The starting design is a 64-residue minibinder against a diguanylate cyclase from unclassified Nitrosomonadales.

Target sequence: MAEESEENIKQGLIRENDRGHPDAALHRAAVEGSDMRLKVLHECTPENKHCDMTALDLSLPDGSDSVKEQLSREVARAKRNKLPLSLAMIDIDLFSQVNANYGYSAGNRVIQTLAHLLRQRLREADLIGRYGVEEFAIILNDADGDAAVKVMDNIREDFSRLRQMAEGKEFLVTFSCGVADISRFDDAAKMGDAAEKALNRAKQEGRNRVVLAQEPFDTVDSI

Starting binder: PKKMDDKELEELADELKEKFSPSMTPEQKDLLMMILNKNMIIAQAKGMTKEEFVSKVEEGVKKI

Backbone model:
Amino acid sequence: MAEESEENIKQGLIRENDRGHPDAALHRAAVEGSDMRLKVLHECTPENKHCDMTALDLSLPDGSDSVKEQLSREVARAKRNKLPLSLAMIDIDLFSQVNANYGYSAGNRVIQTLAHLLRQRLREADLIGRYGVEEFAIILNDADGDAAVKVMDNIREDFSRLRQMAEGKEFLVTFSCGVADISRFDDAAKMGDAAEKALNRAKQEGRNRVVLAQEPFDTVDSI
Amino acid sequence: PKKMDDKELEELADELKEKFSPSMTPEQKDLLMMILNKNMIIAQAKGMTKEEFVSKVEEGVKKI
Repeated sequence: MAEESEENIKQGLIRENDRGHPDAALHRAAVEGSDMRLKVLHECTPENKHCDMTALDLSLPDGSDSVKEQLSREVARAKRNKLPLSLAMIDIDLFSQVNANYGYSAGNRVIQTLAHLLRQRLREADLIGRYGVEEFAIILNDADGDAAVKVMDNIREDFSRLRQMAEGKEFLVTFSCGVADISRFDDAAKMGDAAEKALNRAKQEGRNRVVLAQEPFDTVDSI
Repeated sequence: PKKMDDKELEELADELKEKFSPSMTPEQKDLLMMILNKNMIIAQAKGMTKEEFVSKVEEGVKKI
């Protein structure tokens, strides 16, 4: 019993919601059959009581590579069309403490709630990828860095106010976010590095905040 | 005036939580909160009337 649960957790796969949930299987098939851009939690519904975490598992174990490949394609498209584009990287604050204090079922519900919130606040053209267990990457099409910060800060505020529940006890959870835009970081690798550095600054500055990456990469005479 | 603002939505969610919680186990309360949060998120994004929100929450509660 515990060994099976540990293996699923180690792989970043949360199988408890998958077992005995025929809607999860139908949900996954619809996502895969329609468009790879829609491999996020769009089809999770509140009526099923659970977002199917494994609906993303086909891409999430390879999520960082898939997110990098998707980011490269979107950056090339945005540059070709002279459109704004931003990358946001999210980390759920103190997620290991949520699991330790309230158990993995509560942690899974927190992740499902955040995924549902992201899906409802972001547009169909925006791409959501899972980067790790508690880490999300969002490609915001048609948004410069300032617009992306406003969008992500609104989502952050909404998430911070949602009362989570475990064993009948309420608790609050927040996330930190780093944002990089295409105008300052002109390829996917630079955008990824910049967004990650901004995310780390958000955590260092007190968590529960959105930070826009400010330093361009190409400083010629910095020795 | 049919669609609720955020304050009205939060107040209604609290009202429904208090209505259903006394008869629930701790695990059922956890599920109730998730039902409330998921519907609040939809209502904030797309708007809902009071009647629509109550109906959606009651549908979720029946499955608990």

The binder's second helix lies across the target's Arg109–Arg121 stretch and its Leu162–Glu170 strands and loops. Binder Asp30 pairs with target Arg109 and hydrogen-bonds to the backbone of Ala166, Glu167 and Gly168, while Asp14, on the binder's first helix, pairs with target Arg163. Every structure and binding outcome here comes from computation, not experiment.

## Design 1

Problem: Binder Lys38 lies against target His116 and makes a backbone hydrogen bond with it. What does K38M do?

Solution: The modelled interaction gets much stronger, and K38M is kept. In a shifted pose, Met38 retains the His116 contacts and adds target Ala30 and Gln112, while binder Lys63 reaches target Ala29. An uncharged, greasy chain probably settles here more easily than lysine.

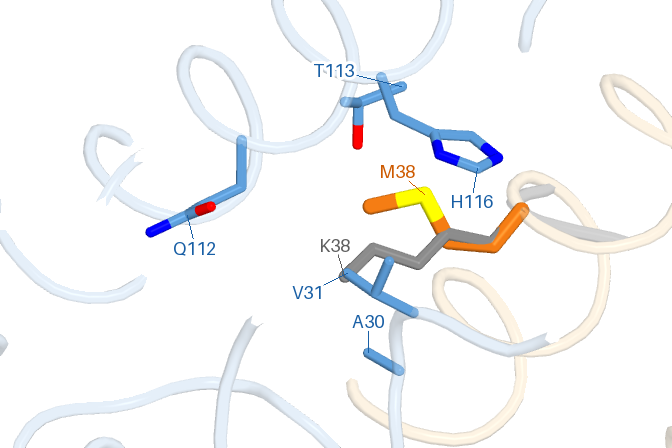
K38M near target Ala30, Gln112 and His116, with the old binder overlaid on the new pose: old side chain gray, new orange, target residues blue. Here and below, any dashes link polar atoms that lie close in one sampled model; a bond that most other predictions lack is treated as absent in the text.

## Design 2

Problem: Binder Lys17 pairs with target Glu170 but sits near the like-charged Arg163; binder Pro26 touches target Glu167. How does K17F/P26D fare?

Solution: It is a better predicted binder, and both substitutions carry forward. Phe17 rests on target Met165, and Asp26 touches target Glu167 and Gly168. Trading repulsion for nonpolar contact may help, though neither substitution is tested alone.

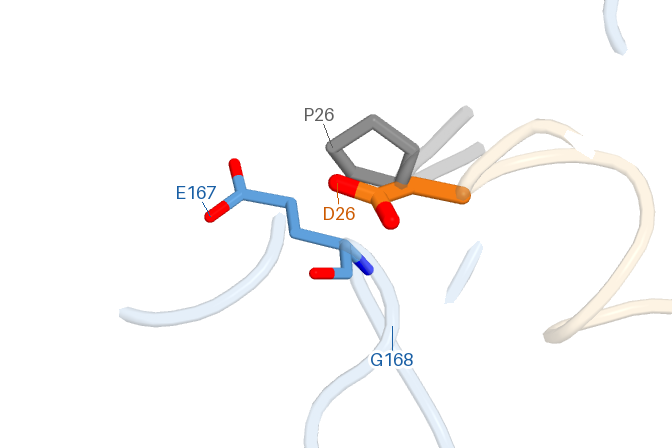
P26D beside target Glu167 and Gly168.

## Design 3

Problem: Binder Asp30 holds target Arg109 and the loop backbone, Ile42 touches target His116 and Gln120, and binder Lys56 has no steady partner. What follows from D30N/I42Y/K56H?

Solution: Predicted binding weakens sharply against the best design so far. The pose moves, Tyr42 meets target Ala30, and His56 grazes target Ser34. Asn30 loses the salt bridge and backbone hydrogen bonds, a plausible but unisolated cause.

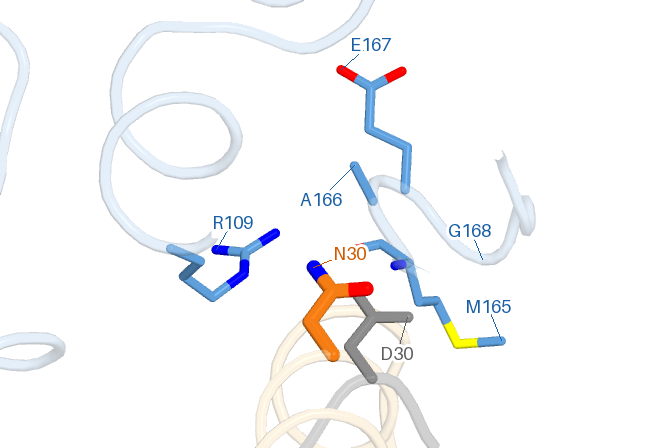
D30N near target Arg109 and Met165 through Gly168.

## Design 4

Problem: Binder Met38 nestles against target Gln112, Thr113 and His116. What happens with M38N?

Solution: This is a far poorer predicted binder, with no reliable placement. Asparagine is probably too short and polar to replace methionine's packing.

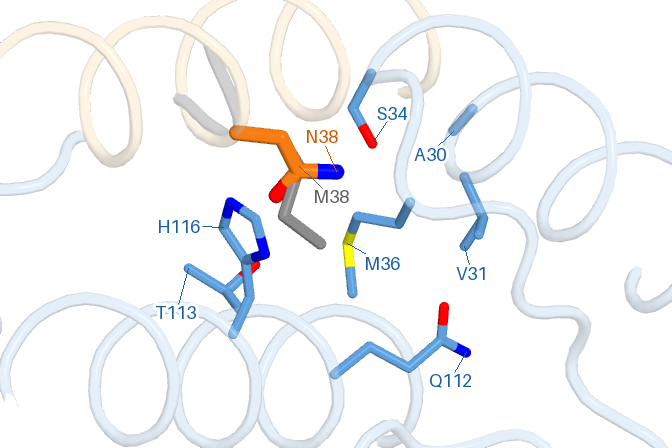
M38N overlaid on the earlier pose, near target Gln112, Thr113 and His116.

## Design 5

Problem: Binder Leu31 grazes target Arg109, Met34 lies on target Arg109 and Gln112, and Ile42 on target His116 and Gln120. What does L31Y/M34F/I42F do?

Solution: Predicted binding is essentially unchanged, so nothing is adopted. Phe34 keeps methionine's partners, Tyr31 finds no steady one, and Phe42 only brushes its neighbours. As the pose shifts, binder Asp30 and Met38 lose some packing.

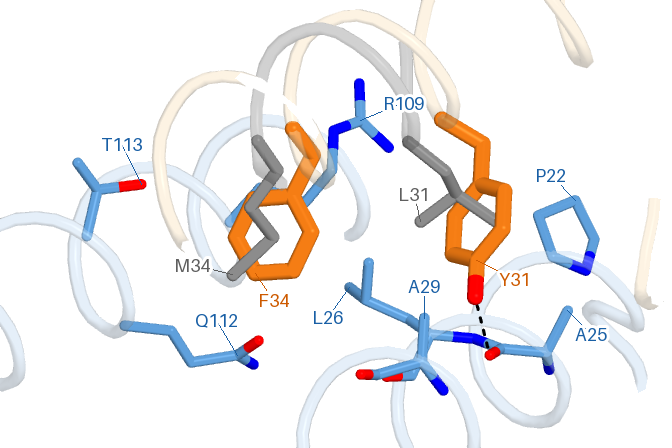
M34F/L31Y near target Leu26, Arg109 and Gln112.

## Design 6

Problem: Binder Lys29 skims target Met165, Met33 covers target Arg163 and Met165, and Met34 meets target Arg109 and Gln112. How does K29M/M33Q/M34P compare?

Solution: The modelled interaction gets far weaker, and the placement is uncertain. Proline may disrupt the helix, and glutamine may suit the nonpolar contact poorly.

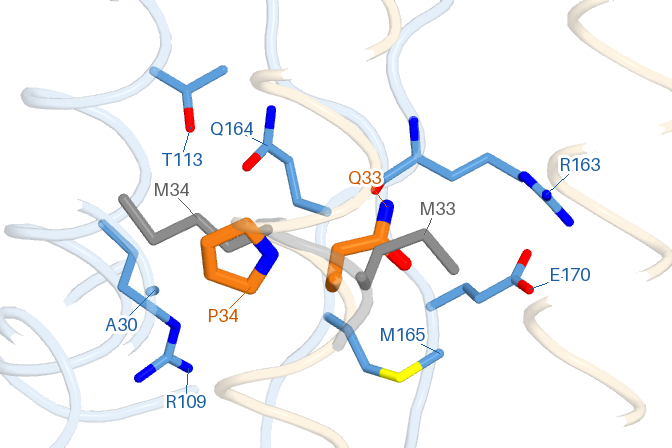
M33Q/M34P overlaid on the earlier pose, near target Arg109, Arg163 and Met165.

## Design 7

Problem: Binder Phe17 rests on target Met165, and Ile41 sits among target His116, Leu117, Gln120 and Leu162. What comes of F17G/I41M?

Solution: The pair is predicted to weaken binding greatly, leaving no dependable pose. Glycine removes the ring and may loosen its helix; methionine may fit isoleucine's niche less well.

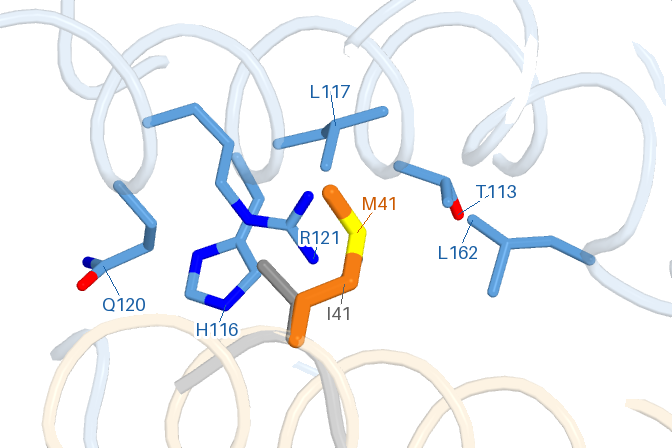
I41M overlaid on the earlier pose, near target His116, Leu117, Gln120 and Leu162.

## Design 8

Problem: Binder Phe17 contacts target Met165, while the binder's terminal Ile64 has no steady partner. What about F17E/I64S?

Solution: A much poorer predicted binder results, without a trustworthy pose. Placing a charge against Met165 is the likelier cause, though Ile64 could support the fold.

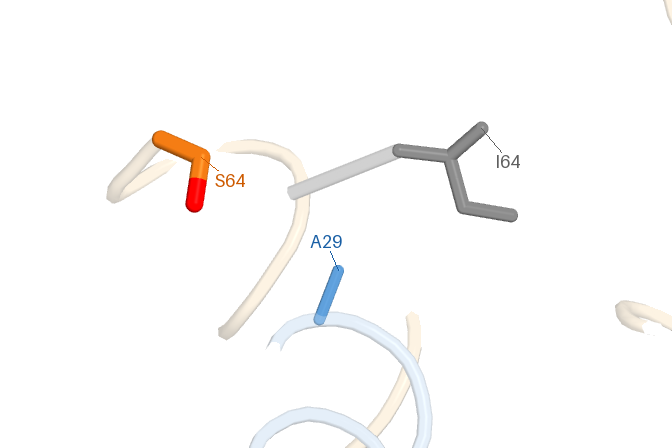
I64S overlaid on the earlier pose, near target Ala29.

## Design 9

Problem: Binder Leu31 brushes target Arg109, and Met33 covers target Arg163 and Met165. Binder Asn37 touches target Leu162 and hydrogen-bonds to the Arg163 backbone. What does L31F/M33E/N37D bring?

Solution: Modelled binding falls steeply, and no convincing pose emerges. Burying new negative charges is probably costly, and aspartate lacks asparagine's side-chain hydrogen-bond donor.

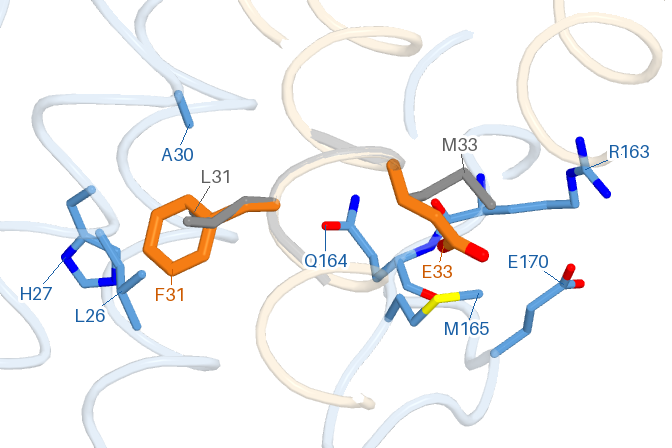
L31F/M33E overlaid on the earlier pose, near target Leu26, Arg163 and Met165.

## Design 10

Problem: Binder Asp14 forms a salt bridge with target Arg163, and Met34 leans on target Arg109 and Gln112. How does D14Q/M34S do?

Solution: The modelled interaction is much weaker, with the binder's position in doubt. Losing the charge, the bulk, or both could be responsible.

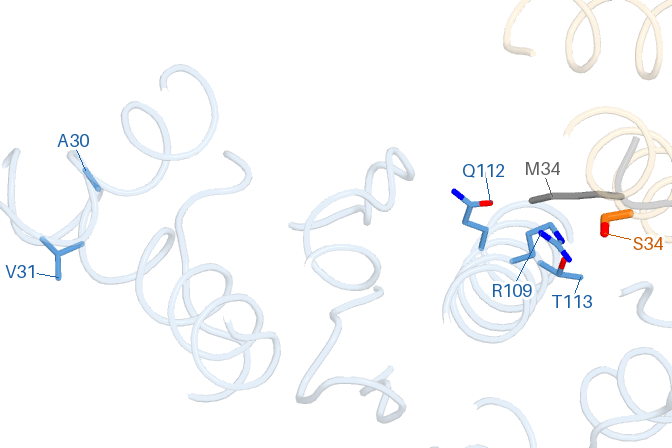
M34S near target Arg109, Gln112 and Thr113.

## Design 11

Problem: Binder Met38 contacts target Gln112, Thr113 and His116; binder Lys56 and Lys63 have no steady partners. What does M38F/K56R/K63Y change?

Solution: It is predicted to weaken binding substantially. Phe38 moves to target His116, Leu117, Gln120 and Leu162, Arg56 skims target Gln120, and Tyr63 meets target Pro22. Binder Met34 and Asn37 gain contacts, but Asp14 loses its salt bridge, and Phe17 and Asp26 lose packing. The ring may force this rearrangement.

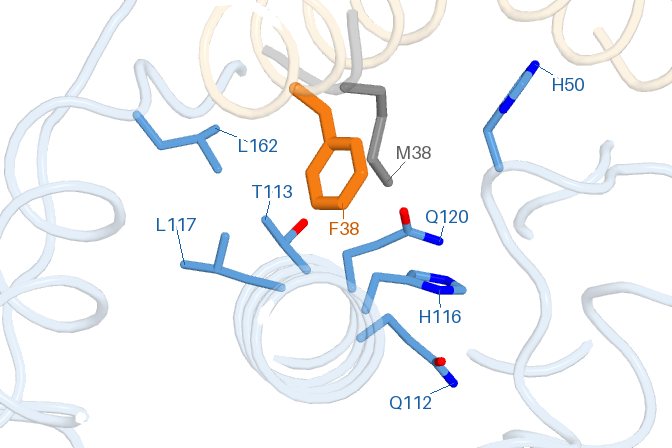
M38F near target His116, Leu117, Gln120 and Leu162.

## Design 12

Problem: Binder Met34 lies on target Arg109 and Gln112, and Ile41 among target His116, Leu117, Gln120 and Leu162; binder Asn39 has no steady partner. What follows from M34D/N39F/I41H?

Solution: This design is a far poorer predicted binder and cannot be placed reliably. Polar replacements at 34 and 41 probably sacrifice hydrophobic packing.

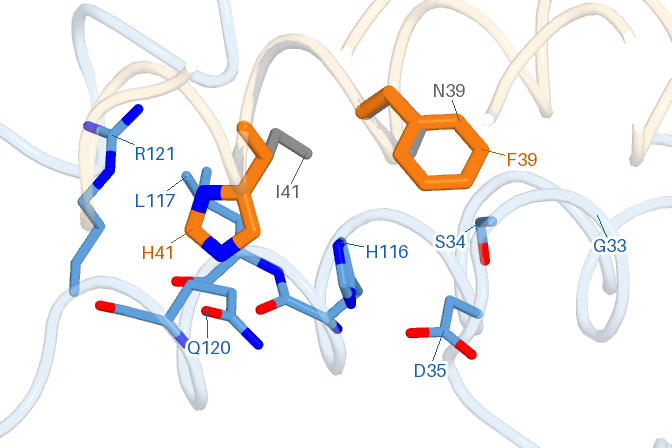
I41H/N39F overlaid on the earlier pose, near target Ser34, His116 and Gln120.

## Design 13

Problem: Binder Pro1 has no steady partner, Met34 touches target Arg109 and Gln112, and Ile42 touches target His116 and Gln120. How does P1S/M34Y/I42T fare?

Solution: The modelled interaction gets stronger, and all three carry forward. Tyr34 keeps methionine's partners, adds target His27 and hydrogen-bonds to Gln112. Thr42 hydrogen-bonds to target His116, while Ser1 stays free. These gains may outweigh the packing that binder Asp30 and Met38 lose as the pose shifts.

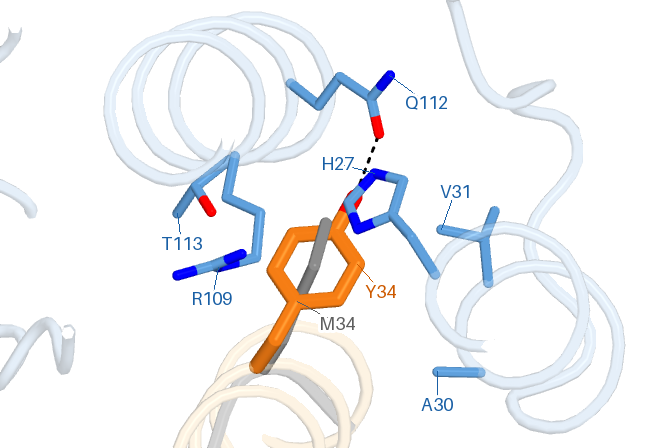
M34Y near target His27, Arg109 and Gln112.

## Design 14

Problem: Binder Tyr34 contacts target His27 and Arg109 and hydrogen-bonds to Gln112. What does removing its hydroxyl with Y34F do?

Solution: Predicted binding holds about level, and tyrosine stays. Phe34 still lies on target Arg109 and Gln112, suggesting that the hydrogen bond and His27 contact contribute little.

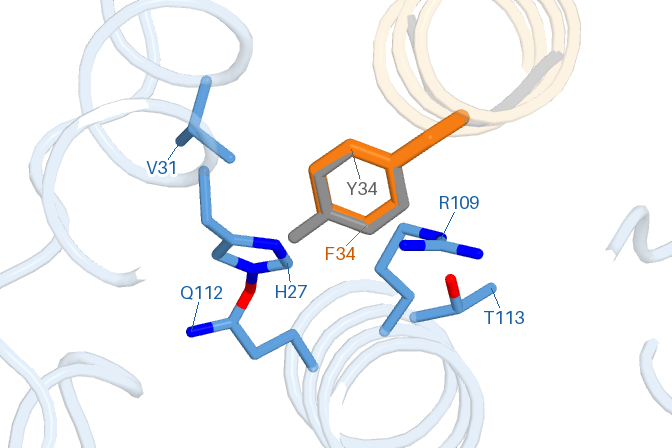
Y34F near target His27, Arg109 and Gln112.

## Design 15

Problem: Binder Ile35 has no steady partner; Met38 touches target Thr113 and His116, with a backbone hydrogen bond to the latter. What about I35V/M38L?

Solution: The modelled interaction roughly matches the best design so far, which stands. Val35 reaches target Leu26, and Leu38 meets target His27 and Ala30 while keeping its His116 contacts. Binder Tyr34 loses its hydrogen bond. Leucine seems an adequate nonpolar substitute.

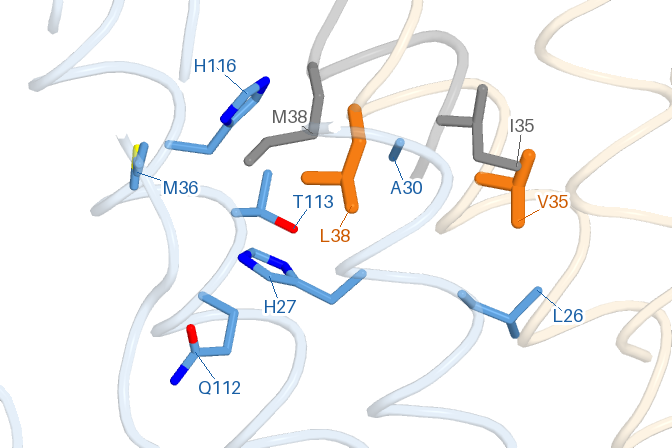
M38L/I35V near target Leu26, His27, Ala30 and His116.

## Design 16

Problem: Binder Met38 lies on target Thr113 and His116, and Ile41 on target His116, Leu117, Gln120 and Leu162. What does M38S/I41L do?

Solution: Predicted binding gets far weaker. Ser38 keeps only the backbone hydrogen bond, and Leu41 loses target Gln120. In the shifted pose, binder Leu31 leaves target Leu26, and binder Tyr34 leaves target His27. Shrinking position 38 probably contributes, as with asparagine.

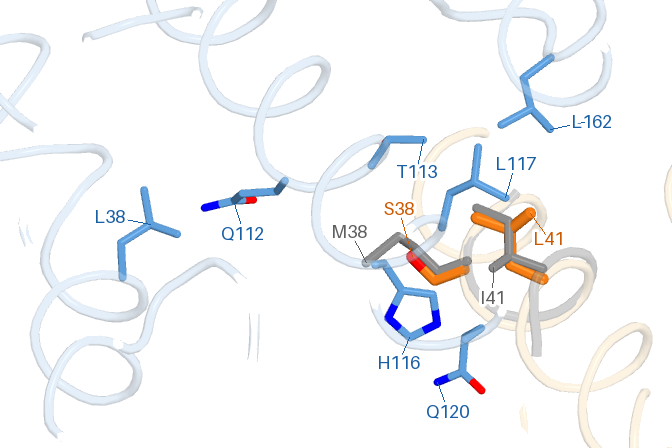
I41L/M38S near target Thr113, His116, Leu117 and Gln120.

## Design 17

Problem: Binder Asp26 touches target Glu167 and Gly168; binder Asn39 and Glu59 have no steady partners. How does D26L/N39R/E59R compare?

Solution: Predicted binding barely moves, and none is kept. Leu26 retains target Glu167, and Arg59 stays free. Arg39 lies along target Ala30, Val31 and Glu32, adding backbone hydrogen bonds. The contacts do not explain why this brings no gain.

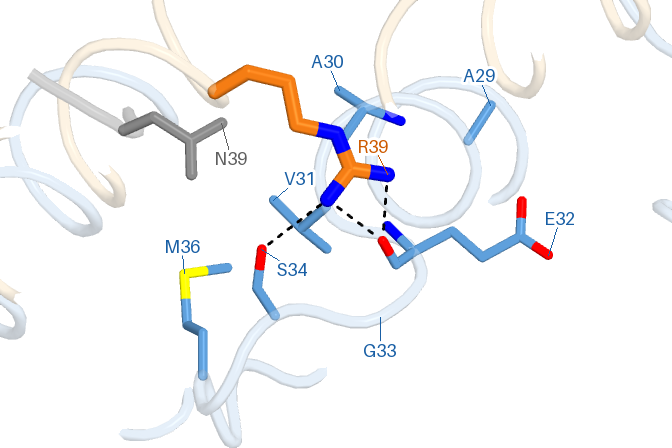
N39R near target Ala30, Val31 and Glu32.

## What the target wants

Design 13 is the best overall, a far better predicted binder than the start, with a confidently modelled interface. It carries P1S/K17F/P26D/M34Y/K38M/I42T.

Its sequence: SKKMDDKELEELADELFEKFSPSMTDEQKDLLMYILNMNMITAQAKGMTKEEFVSKVEEGVKKI

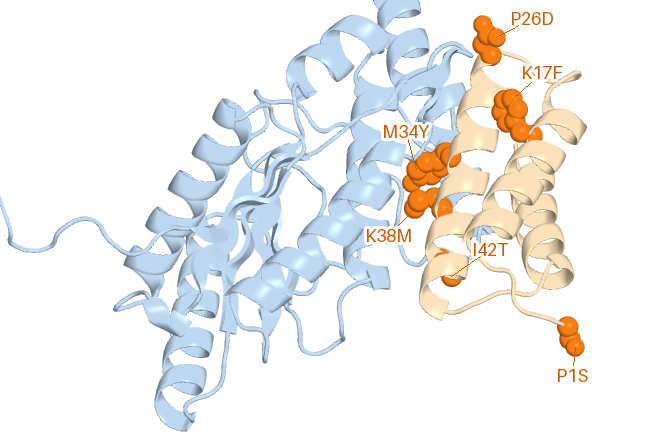
The final complex, with the target pale blue, the binder pale orange, and side chains that differ from the start as orange spheres.

The clearest lesson is at binder position 38, where the predictions favor a medium-sized nonpolar chain, methionine or leucine, against target His116. They also favor a large residue at 34, aromatic or methionine, over target Arg109 and Gln112.

Evidence from combined substitutions supports keeping binder Ile41 by target Leu117 and Leu162, and binder Phe17 and Met33 on target Met165. Around this core, the predictions favor binder Asp14 and Asp30 opposite target Arg163 and Arg109, and binder Asn37 bonding to the Arg163 backbone. Binder Thr42 suits target His116, though its contribution is not isolated, and position 26 appears tolerant.

The models argue against charged or small polar residues at the nonpolar positions, proline within the contact helix, and neutralizing the paired aspartates. Phenylalanine at 38 is also suspect, and extra contacts at the rim need not improve predicted binding.